Mutating a helical minibinder against Stress-induced protein

Target, Stress-induced protein (possibly a single domain of it): MSDFDQLVKEQMQLMDQLLNVQGELDLCLETEKQLLQDEKKAEWTKLHDQIKEKREELQKVQTLFTKQTEEVINSYKQMEKSSTVM

Starting binder, 72 residues: MDIRDQMREIIELLVRALEINKQVIEVISEDDGSPDGRREVRDALKSSRDELRDIRREINDVLRELRAEERS

The site is a long helical surface. Target residues F4, V8, I73 and Y76 form a nonpolar patch at one end, M12, M15, L19 and F65 lie among polar groups in the middle, and D26, E30, E32 and R55 surround L29 at the other end. The binder lays two helices along it. The binding effects described here, like the structures behind them, are predicted rather than measured.

The first candidate, L18E/I25E, is expected to be a stronger binder than the starting design. Both mutations put glutamate on helix 1. Binder E18 keeps the leucine's contacts with target F65 and T66 and, while giving up a backbone hydrogen bond to Q62, forms new ones to T66 and T69. Binder E25 exchanges nonpolar contacts for a hydrogen bond to target Q59. Polar side chains plausibly suit these threonines and glutamines, although binder N21 loses its hydrogen bonds. This candidate becomes the current lead.

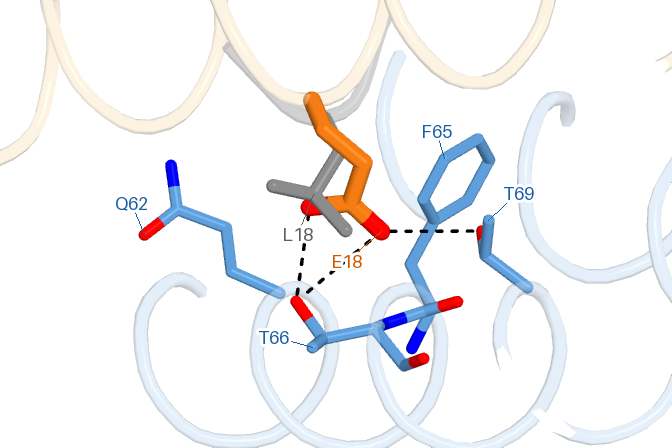
L18E beside target Q62, F65, T66 and T69, with the old side chain gray, the new one orange and target residues blue. Dashes in these pictures mark polar contacts in a single prediction; the text counts only contacts that most of the models share.

With M7R/V15L/R42Q, predicted affinity is about the same, and the lead is kept. Binder R7 lies against target F4, Y76 and M79 as methionine did, and binder L15 only grazes the target. On helix 2, Q42 replaces a salt bridge to target E30 with hydrogen bonds to D26 and E30, perhaps an even trade.

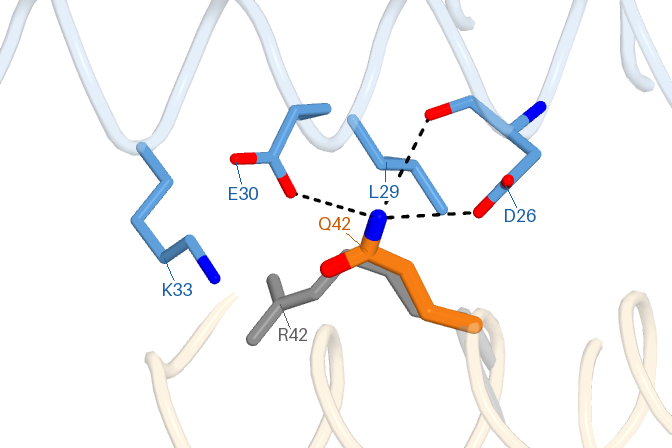
R42Q with target D26, L29, E30 and K33.

E18F/R38K/K46R ranks lower than the current lead and is set aside. The swaps on helix 2 preserve the salt bridges from binder position 38 to target E32 and from position 46 to target D26 and E30, though K38 no longer reaches target L29. Binder F18 cannot make the glutamate's side-chain hydrogen bonds and touches only target T66. Either loss could contribute.

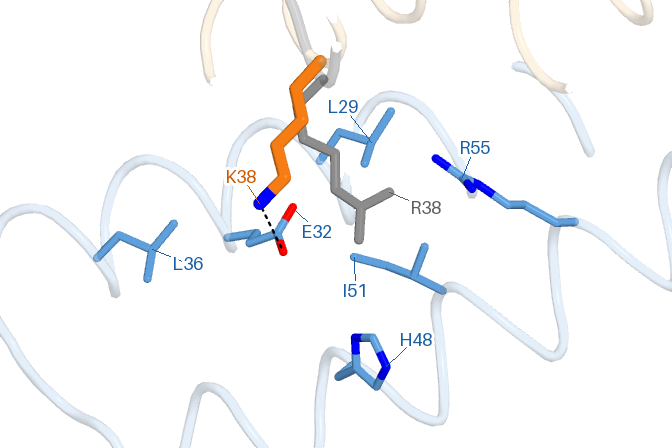
R38K among target L29, E32, I51 and R55.

I11V/K46R leaves the modelled interaction essentially unchanged, so neither mutation is kept. Valine is one carbon smaller than isoleucine, yet binder V11 still meets target F4, I73 and Y76. Binder R46 pairs with target D26 and E30 just as lysine did.

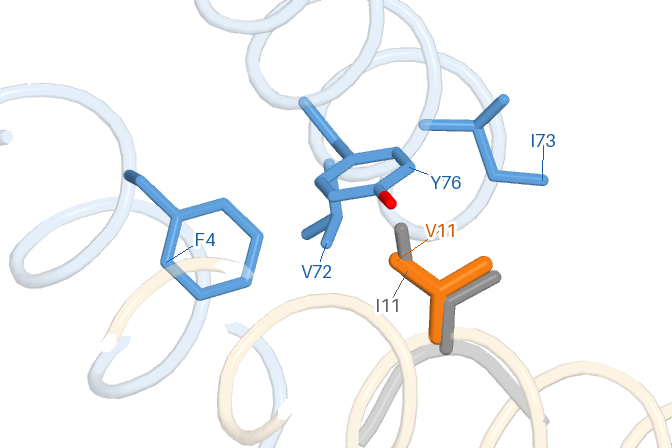
I11V facing target F4, V72, I73 and Y76.

For L14K/A17L/L45M, predicted affinity is far lower, and the lead stands. Binder K14 loses the leucine's contact with target V72 and brings a charge close to nonpolar surface, where shedding water may be costly. The larger binder L17 reaches target M15 as well as F65, while M45 retains the leucine's partners. Binder E18 also loses touch with target F65, and binder R8 its hydrogen bond to target Y76. Helix 1 may sit less well, but no single mutation can be blamed.

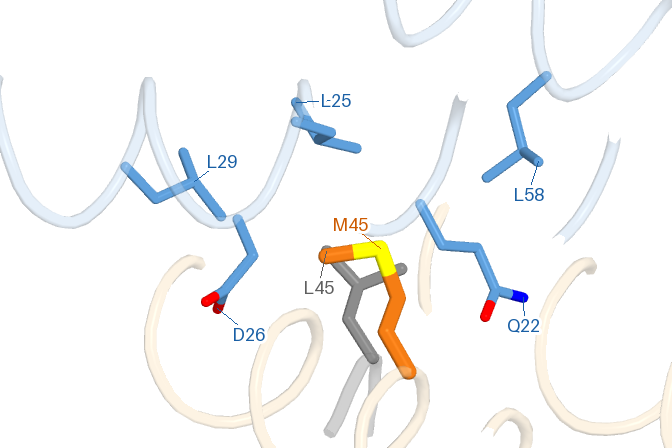
L45M with target Q22, L25, D26, L29 and L58.

The candidate L45K/S48H/N60W is much less likely to bind, by the model, and is dropped. In the lead, binder L45 rests against target Q22, L25 and D26; lysine offers only a salt bridge to D26. Binder H48 loses the serine's hydrogen bond to target Q22. Binder W60 gains contact with target M12, but the gains apparently do not repay the disruption around target Q22 and L25.

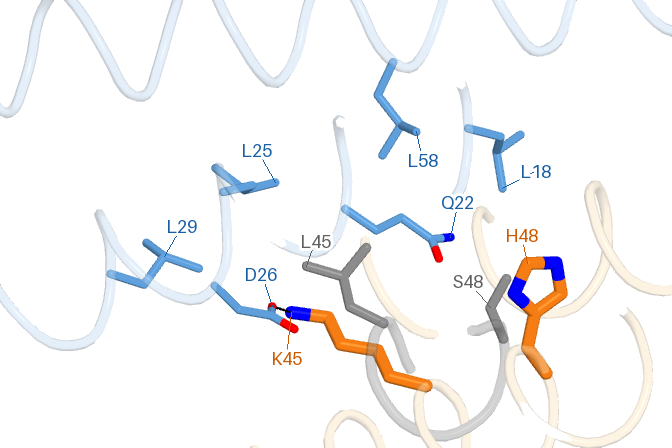
L45K and S48H near target L18, Q22, L25 and D26.

L66I/E70R ranks about level with the current lead, which stays in place. Both positions, near the end of helix 2, now only brush target M1, while a salt bridge appears far away between binder D31 and target R55. Close contact with target M1 seems to matter little.

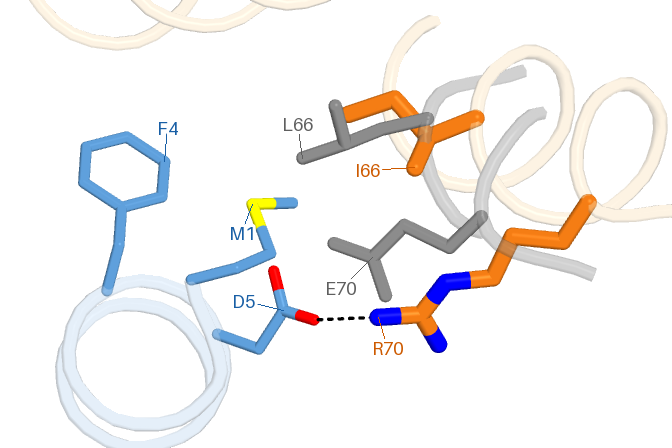
L66I and E70R beside target M1, F4 and D5.

With M7R/L14V/N60S, the modelled interaction gets stronger. Binder R7 leaves target M1 but stays against F4, Y76 and M79, as arginine's long hydrocarbon stem allows. Binder V14 touches target T69 instead of V72, which binder I11 now reaches, and position 60 remains peripheral. Binder R4 gains a salt bridge to target E80 and binder N21 a hydrogen bond to the backbone of target Q62, although E18 in the binder loses some of its bonds. Because M7R appeared earlier without a net gain, a resettling of helix 1 around the smaller V14 is a reasonable but unproven explanation. All three mutations are carried into the new lead.

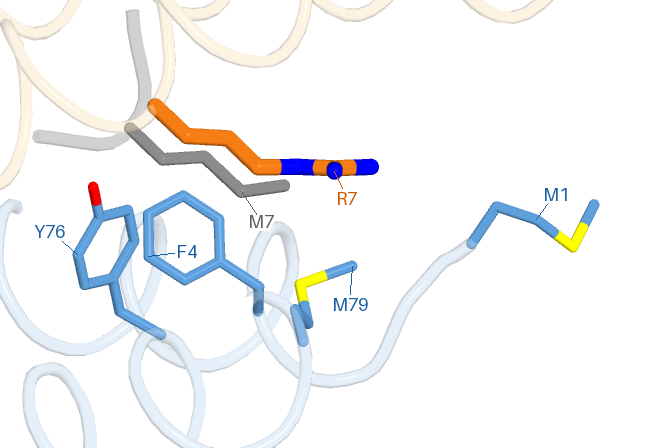
M7R with target M1, F4, Y76 and M79.

I10L/E18T/E25N is expected to be a weaker binder than this lead and is not adopted. Binder L10 still meets target F4 and V8, and binder N25 still meets target Q62. The shorter T18 hydrogen-bonds to target T69 but no longer reaches T66, and binder N21 loses its hold on target F65 and the Q62 backbone. These losses in the middle of helix 1 may explain the decline.

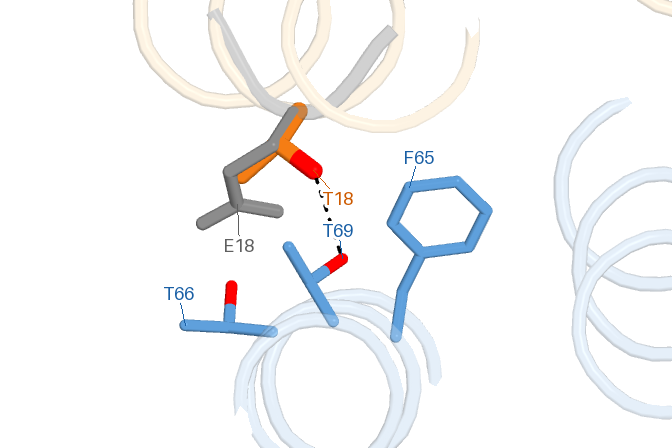
E18T facing target F65, T66 and T69.

R56E/E70M ranks far lower and is discarded. The model cannot place this candidate reliably on the target, so only the old contacts offer a clue. Binder R56 lies across target M12 and M15 and forms a salt bridge with D16; glutamate would shorten that side chain and set acid against acid. E70M removes a potentially repulsive approach to target D5, making position 56 the likelier cause.

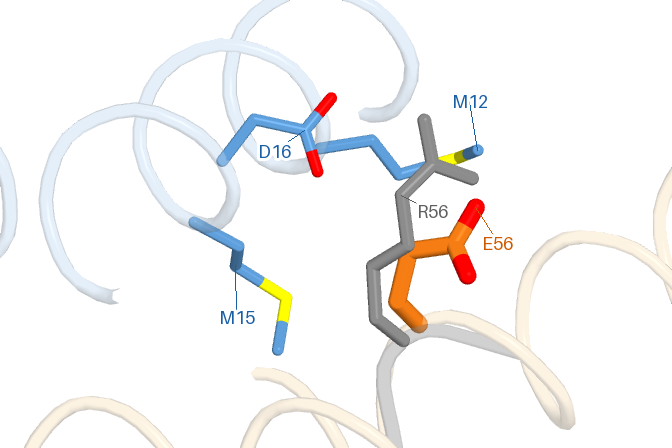
R56E, overlaid on the lead's pose, with target M12, M15 and D16.

R4L/R56F/L66G is far less likely to bind, by the model, and the lead is retained. Again no trustworthy arrangement of the complex emerges. The mutations remove the arginines that pair with target E80 and D16, and glycine may loosen the end of helix 2. Their separate effects cannot be distinguished.

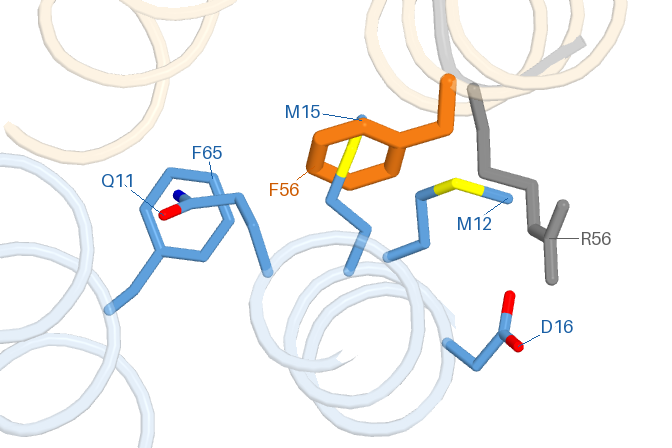
R56F, overlaid on the lead's pose, with target Q11, M12, M15, D16 and F65.

With E25W/R56M, the modelled interaction gets weaker, so the lead is unchanged. Binder W25 lies against target Q59 and Q62. Binder M56 still covers target M12 and M15 and extends to L19, but touches D16 without a complementary charge. The salt bridge from binder D31 to target R55 also disappears. Added nonpolar contact appears not to make up for these ion pairs.

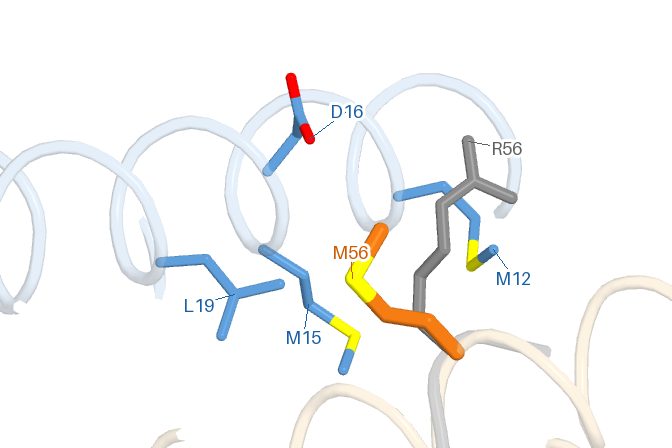
R56M beside target M12, M15, D16 and L19.

Predicted affinity holds roughly steady for M1S/A17G/E18F, which is not carried forward. Binder position 1 has no stable target contact either way, and G17 retains only a glancing contact with target F65. Binder F18 loses the hydrogen bond to target T66 but covers both T66 and T69. In the earlier phenylalanine candidate it reached only T66, so spanning the threonines may matter more than bonding to them.

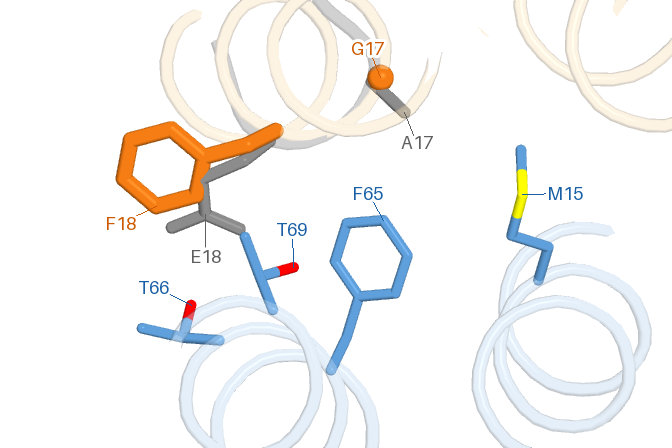
A17G and E18F with target M15, F65, T66 and T69.

The candidate R7F/E18S/L45S has lower predicted affinity and is set aside. Binder F7 keeps the arginine's neighbors, but S18 loses target T66. Binder S45 hydrogen-bonds to target Q22 and D26 while giving up the leucine's contact with L25, and the bridge from binder R4 to target E80 is lost. The serines may simply be too small to fill their places.

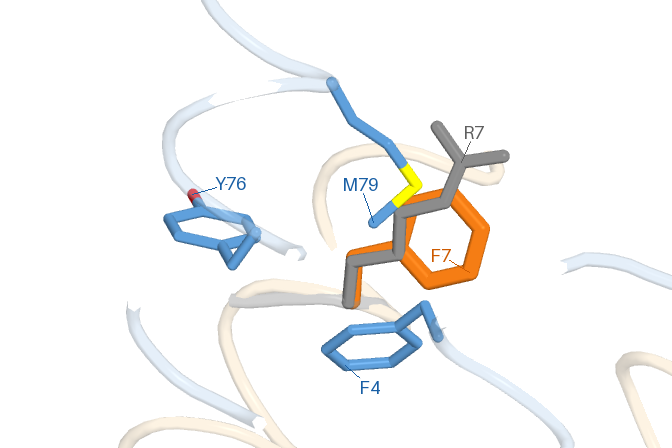
R7F facing target F4, Y76 and M79.

I11M/R49L is about as likely to bind as the current lead, by the model, and does not replace it. Binder L49 meets target L19, Q22 and G23 just as arginine did, suggesting that this position works through its hydrocarbon portion. Binder M11 keeps target F4 and Y76 but loses V72 and I73, while binder V15 takes up contact with target I73.

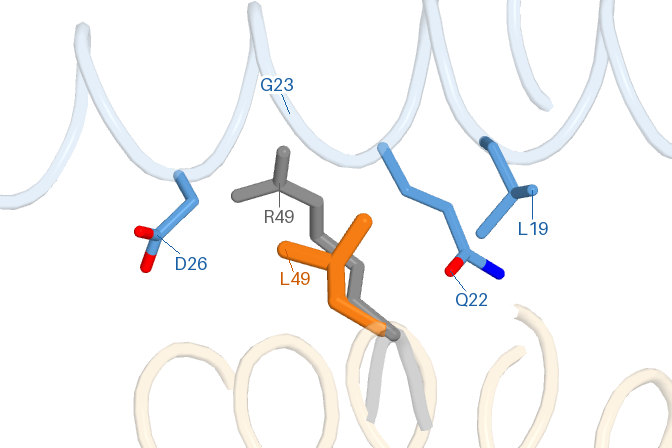
R49L near target L19, Q22, G23 and D26.

R4H/E18G/R38I is expected to be a weaker binder, and the lead stands. Binder H4 loses the salt bridge to target E80, and binder I38 loses that to target E32 while still touching L29. Binder G18 has no side chain to offer target T66 and T69, and glycine tends to destabilize helices. Any of these could contribute.

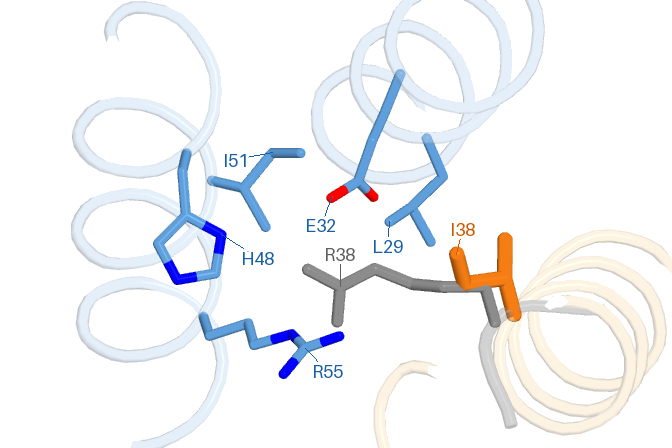
R38I among target L29, E32, I51 and R55.

The best design overall carries M7R/L14V/L18E/I25E/N60S. It ranks far higher than the starting binder in the predictions, and its interface is modelled with confidence.

Final sequence: MDIRDQRREIIELVVRAEEINKQVEEVISEDDGSPDGRREVRDALKSSRDELRDIRREISDVLRELRAEERS

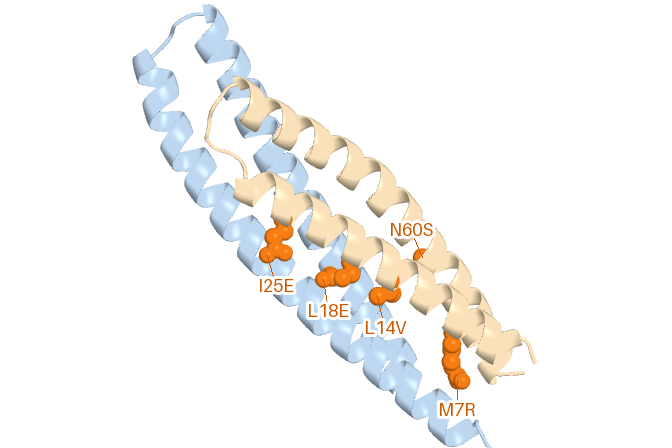
The whole final complex, with the target pale blue, the binder pale orange and side chains that differ from the start as orange spheres.

The predictions favor a binder that covers the target's nonpolar surface and matches the charges along its edges. On helix 1, I10, I11 and a long or bulky side chain at position 7 cover the patch around target F4 and Y76. The favored designs keep position 14 nonpolar, position 17 small and position 25 glutamate. Position 18 seems to need enough reach to span target T66 and T69, which glutamate provides along with a hydrogen bond.

On helix 2, the predictions favor leucine at position 45 against target L25, serine at 48 bonded to target Q22, and arginine at 56, which both covers target M12 and M15 and pairs with D16. Every candidate that replaces binder L45 or R56 ranks lower, though always with other mutations present. Binder arginines 4, 38, 42 and 67 meet target E80, E32, E30 and D5, respectively, with glutamine also tolerated at 42. The changes to avoid, by the model, are a charge at position 14, a short side chain at 18, a polar substitute at 45 and loss of the positive charge facing target D16.